Scientist: The target is small ribosomal subunit protein bS6 from Heliobacterium modesticaldum: MREYEAVVLVRPNLEEEALQGVIDKFVNLVPQQGGEVVKVDKWGKRRLQYEVKKFKEAFYFLLNFKGEPAVAQELERVMKISDDIIRFLVVRKDEQ

The starting minibinder is: QPPDYGGVSPAEVREAMSILDSFLEKHKAGEISERMIDAHIEMVRRELGEPLAERLREIAREAQ

In silico complex, binder last:
Amino acid sequence: MREYEAVVLVRPNLEEEALQGVIDKFVNLVPQQGGEVVKVDKWGKRRLQYEVKKFKEAFYFLLNFKGEPAVAQELERVMKISDDIIRFLVVRKDEQ
Amino acid sequence: QPPDYGGVSPAEVREAMSILDSFLEKHKAGEISERMIDAHIEMVRRELGEPLAERLREIAREAQ
């Protein structure tokens, strides 16, 4: 198994229940694909700092997990097609 | 040369910069690895081009 670190940016305009549902969807996908969830950490809603006319926000969460590369590949695939995900990044913690 | 990034929209620049700031904060707190910062910058390079990615690298280096 490899260790992975994912940061996920969710659209900011979801009600709390819907937001938790998005988080749960991806957290549960890990064991469904044979992986193990290590940590889930909600970073909260964050504002963009650079424009004074209009701020853009995103809800960030961290998902640390272990698994075979196929777990990370499936997670990335599902995130790519999700309308609620603005951006995601998955890295291997134990790789150079 | 103007400080644009090859036709990248102001909204795209703002988003890339805000994400970097959040990642630098979490990295300084020991909550994410430097690999995550590098991954963000590489995604920006692929999606938005080298000029903005270079700017992000400069910011990340100055933040240590």

How does it sit?

Colleague: Every structure and binding effect here is computed, not measured. Two binder helices lie across the target's strands. Binder F23 rests on target V7, W43, Y60 and L89, and binder M36 on target E5, A6, V7, L89 and V91. Around them, binder glutamates pair with target R46, K56 and R87.

Scientist: Judge H27K/M43R: does binding drop?

Colleague: No, it is predicted to hold steady, so the starting design remains the baseline. Binder position 27 has no lasting contact either way. R43 lies against target R87 and L89 as methionine does, its long stem perhaps compensating for the positive charge beside R87.

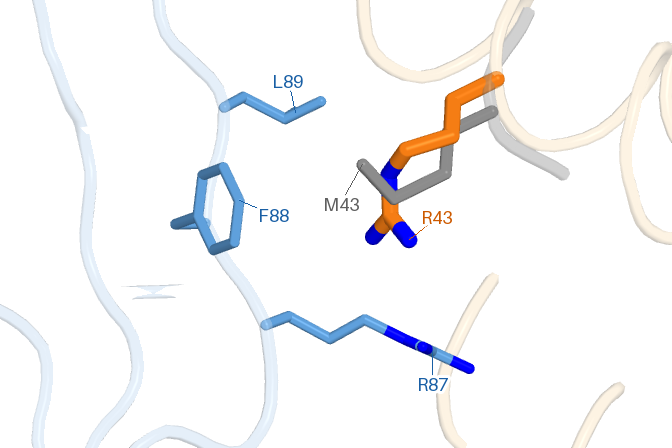
M43R near target R87, F88 and L89, with the old side chain gray, the new orange and target residues blue. In every panel, a dashed line is a polar contact in that particular model; only those that persist from model to model count as bonds in the text.

Scientist: Is S33N/M36R better, worse or the same?

Colleague: Far worse, by prediction, with no reliable placement. Baseline S33 hydrogen-bonds to target E5, while M36 covers a largely hydrophobic patch. Burying a charge there is probably costly, though either substitution could contribute.

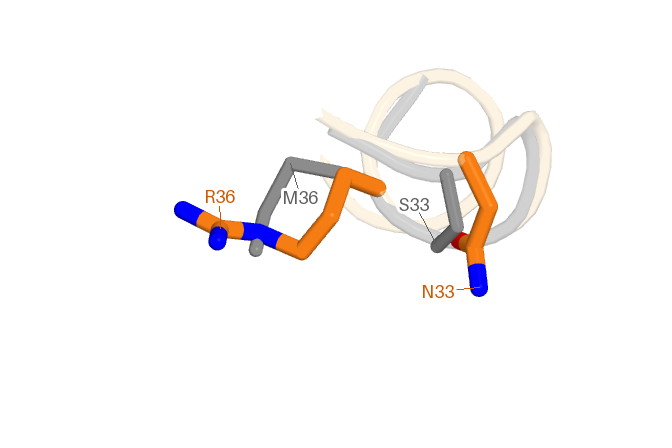
S33N/M36R, with the old binder laid onto the new pose.

Scientist: Could M17F/A39R cost the binder some grip?

Colleague: Yes, the predicted grip loosens, and the pose is uncertain. Baseline M17 leans on target Y50, and A39 grazes target L89 and V91. The larger replacements may fit poorly.

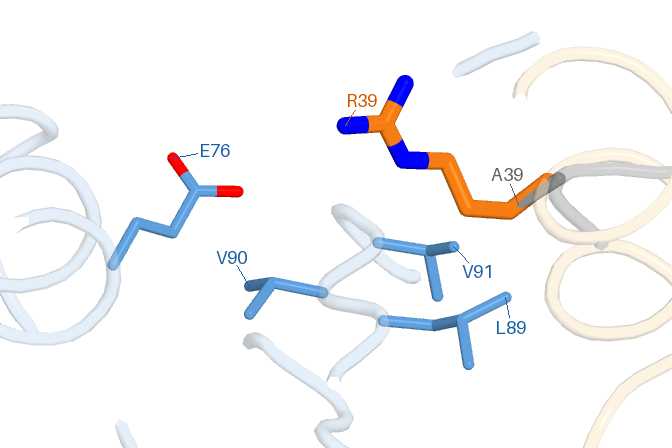
A39R with target E76, L89, V90 and V91.

Scientist: Does binding drop with R14E/D21R/M36F?

Colleague: Yes, computed binding drops, without a trustworthy pose. The mutant reverses charges at R14, beside target L48 and Y50, and D21, beside target Q49. It also trades flexible M36 for a rigid ring, so the cause is unresolved.

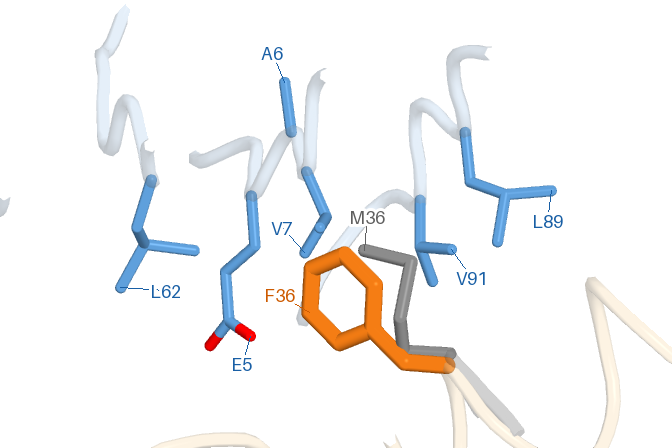
M36F with target E5, V7, L89 and V91.

Scientist: How does M17Y/S18I compare with the baseline?

Colleague: It is predicted to be worse. Isoleucine cannot make S18's hydrogen bond to the backbone of target R47, and position 17 again receives a ring. Either could matter, but the placement is too uncertain to tell.

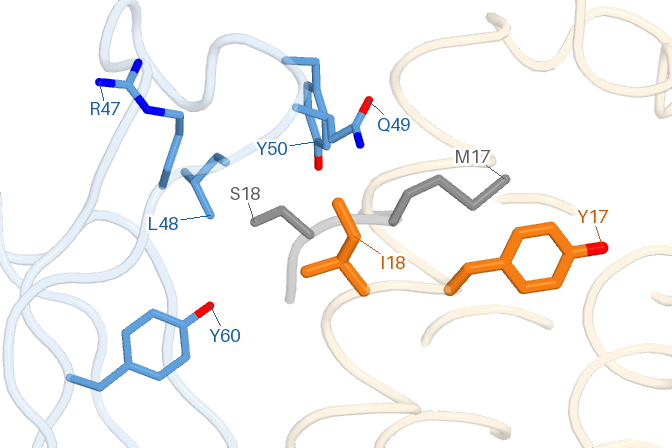
M17Y/S18I with target R47, L48, Q49 and Y50.

Scientist: Could R14M/F23G weaken the grip?

Colleague: Yes, the modelled grip loosens greatly, and no dependable pose emerges. Glycine removes F23's ring from four hydrophobic target residues and tends to destabilize helices. That seems the likelier cause, although R14 changes too.

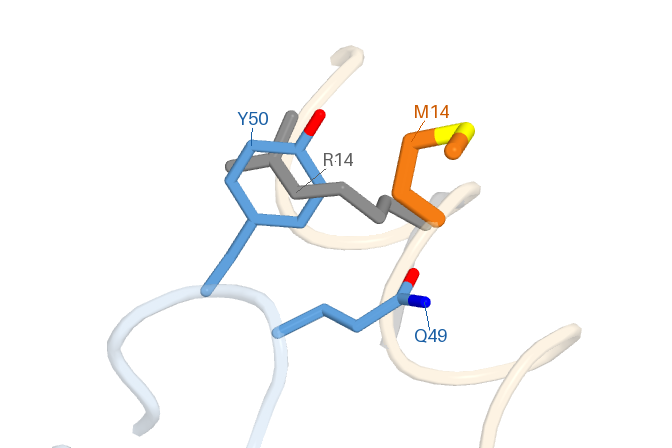
R14M with target Q49 and Y50, the old binder laid onto the new pose.

Scientist: Judge E15V/S18V/I19M: does binding fall?

Colleague: No, predicted binding holds, and the baseline stays. The binder loses salt bridges from E15 to target K56 and R87, plus S18's hydrogen bond. Instead, V15 meets target V52, V18 meets L48 and Q49, and M19 reaches R87 as well as L9. Added packing may offset the polar losses.

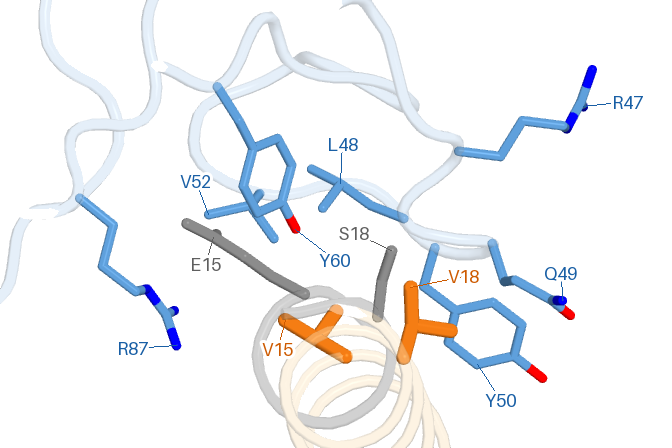
E15V/S18V with target L48, Q49, V52 and R87.

Scientist: Is M17E/K26M better, worse or the same?

Colleague: About the same in the prediction, so it is not kept. Binder M26 removes a positive charge near target R46 and touches Y60 as well as W43, but binder E17 gives up target Y50. The effects may cancel.

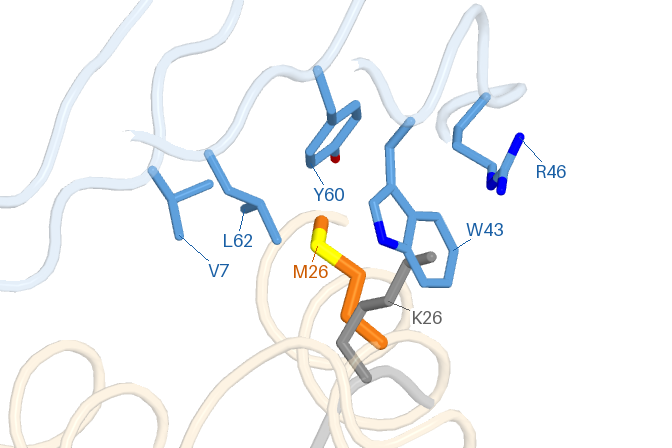
K26M with target W43, R46 and Y60.

Scientist: Could P2N/K26M/E31A cost some grip?

Colleague: No, the predicted grip tightens, and this becomes the baseline. Binder M26 and A31 both rest on target W43, and like-charge pairings with target R46 and D41 disappear. That may help, but no substitution is isolated, including P2N, which makes no lasting contact.

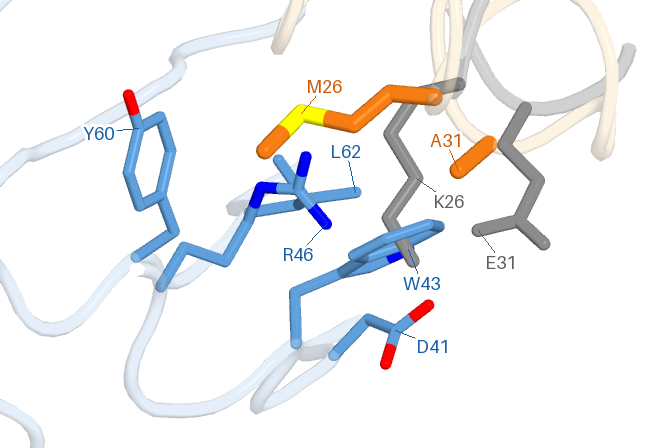
K26M/E31A with target D41, W43, R46 and Y60.

Scientist: Does binding drop with S22L/A31E/D38E?

Colleague: Yes, it is expected to drop. Binder L22 touches target L9 and Y60 but forfeits serine's hydrogen bond to Y60. Binder E31 gains a salt bridge to target R46 while E25 loses its own, and E38 stays off the interface. The exchange may cost more than it returns.

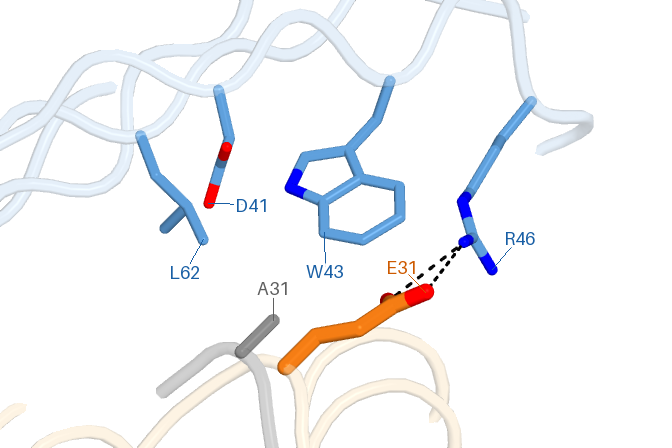
A31E with target D41, W43 and R46.

Scientist: Where does D21R/A39K stand against the baseline?

Colleague: Better, by prediction, and both substitutions carry forward. Binder K39 lies against target L89 and V91, which alanine only brushes, so lysine's hydrocarbon stem plausibly extends the hydrophobic contact. Position 21 has no stable contact before or after, though its charge reversal could contribute.

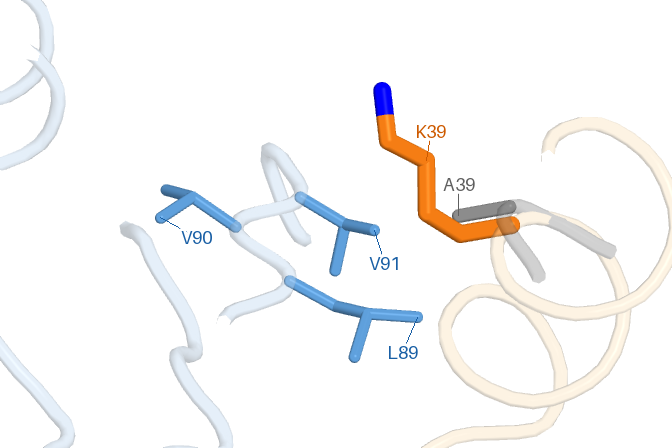
A39K with target L89, V90 and V91.

Scientist: Could D4L/A11R/H40F loosen the grip?

Colleague: Yes, the computed grip loosens. Binder L4 makes no lasting contact, and R11 only skims target Q49. F40 settles on target L89 more fully than histidine, while binder K39 loses that contact, suggesting the neighbours compete.

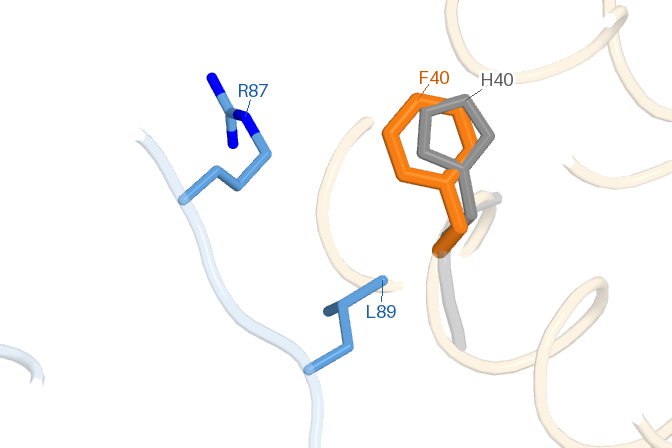
H40F with target R87 and L89.

Scientist: Judge M26K/A31E: does binding drop?

Colleague: No, predicted binding climbs, making this the baseline. Both starting residues return, along with their like-charge neighbours, and binder F23 and I32 regain target W43. That packing may outweigh the repulsion, but the contacts do not explain why the opposite swap accompanies a gain earlier.

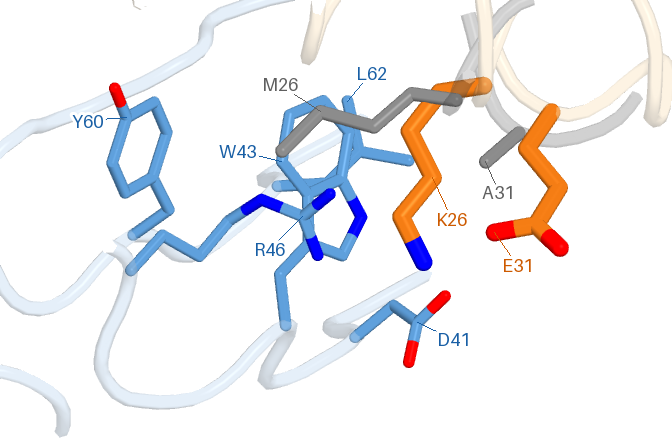
M26K/A31E with target D41, W43, R46 and Y60.

Scientist: Is K26Y/M36K better, worse or the same?

Colleague: It is modelled as far worse, with no credible pose. Tyrosine replaces the lysine against target W43, but the stronger suspect is a charge replacing M36 over target V7, L89 and V91.

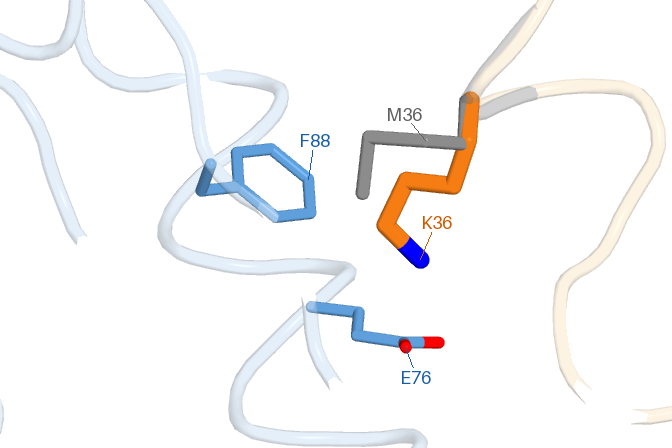
M36K with target E76 and F88, the old binder laid onto the new pose.

Scientist: Could S22I/R35N/M36F cost some grip?

Colleague: Yes, the predicted loss is large, and the placement is unreliable. Baseline S22 hydrogen-bonds to target R46, and R35 to the backbone of target R92. Both bonds are at risk, and phenylalanine, though hydrophobic, may be the wrong shape to replace M36.

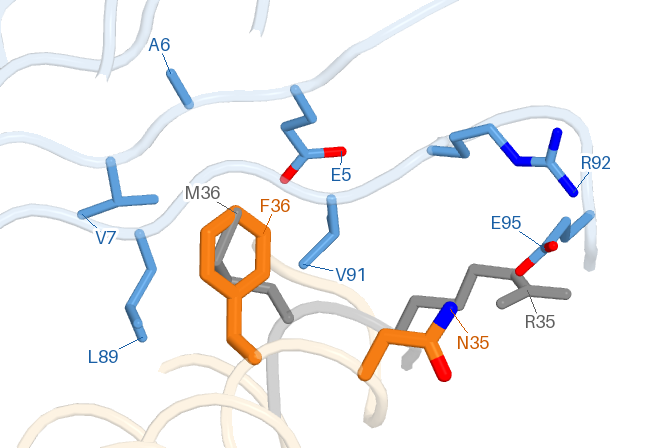
R35N/M36F with target V7, L89, V91 and R92.

Scientist: Does binding fall with R35S/H40Y?

Colleague: Yes, computed binding falls sharply. Binder S35 scarcely reaches target V91 and loses arginine's bond to the R92 backbone, while Y40 presses on target L89. The first helix's contacts also shift, with binder E15 losing target K56. Either substitution might unsettle the fit.

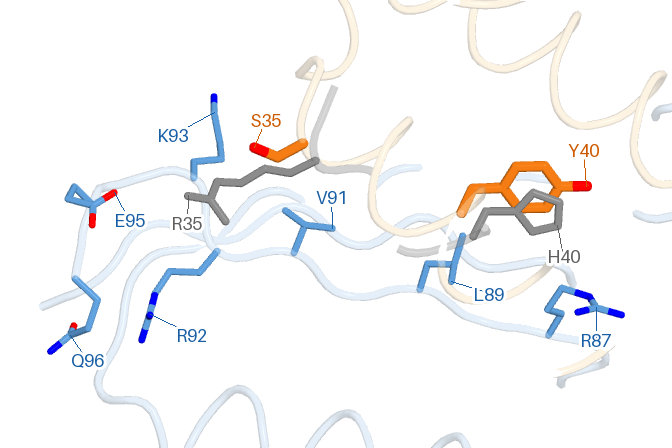
R35S/H40Y with target L89, V91 and R92.

Scientist: How does M36R/M43E compare?

Colleague: Far worse in the prediction, with no convincing pose. Both baseline methionines touch target L89, and both become charged. Binder E43 could in principle pair with target R87, but losing the hydrophobic cover probably dominates.

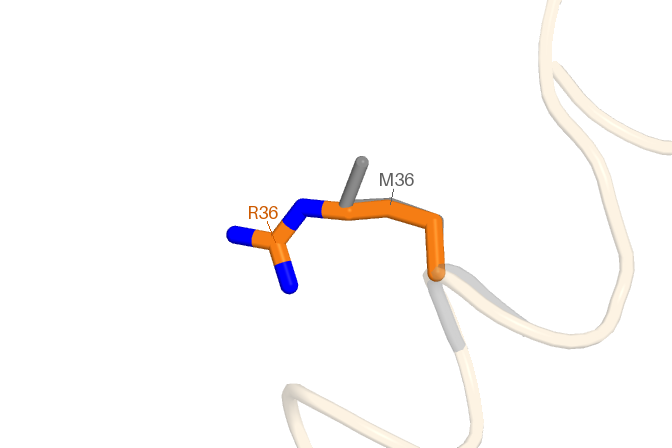
M36R, with the old binder laid onto the new pose.

Scientist: Which design is best overall?

Colleague: The one carrying P2N/D21R/A39K, predicted to bind far better than the start, with moderate confidence in its interface: QNPDYGGVSPAEVREAMSILRSFLEKHKAGEISERMIDKHIEMVRRELGEPLAERLREIAREAQ

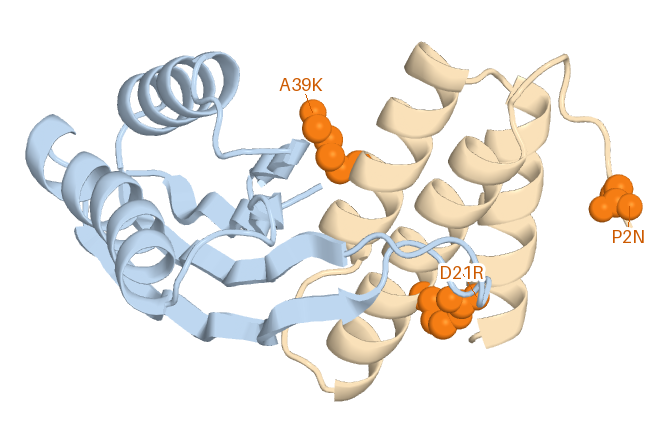
The final complex, with the target pale blue, the binder pale orange and side chains differing from the start as orange spheres.

Scientist: What does this target want from a binder?

Colleague: The predictions favor hydrophobic cover for its strands: an aromatic ring at binder position 23, flexible methionine at 36, and I32 against target W43. Lysine at 39 appears to extend that cover across target L89 and V91, while position 43 tolerates methionine or arginine. Around this core they favor small hydrogen-bonding residues at binder 22 and 33, arginine at 35, and glutamates facing target R46 and R87. Binder positions 15, 18 and 19 accept a joint hydrophobic swap, and preferences at 26 and 31 seem to depend on context.

They disfavor charge or a ring at 36, glycine at 23, shorter residues at 35, bulky hydrophobics at 22, and phenylalanine or tyrosine at 17 or 40. Since every mutant combines substitutions, each single-position preference remains an inference.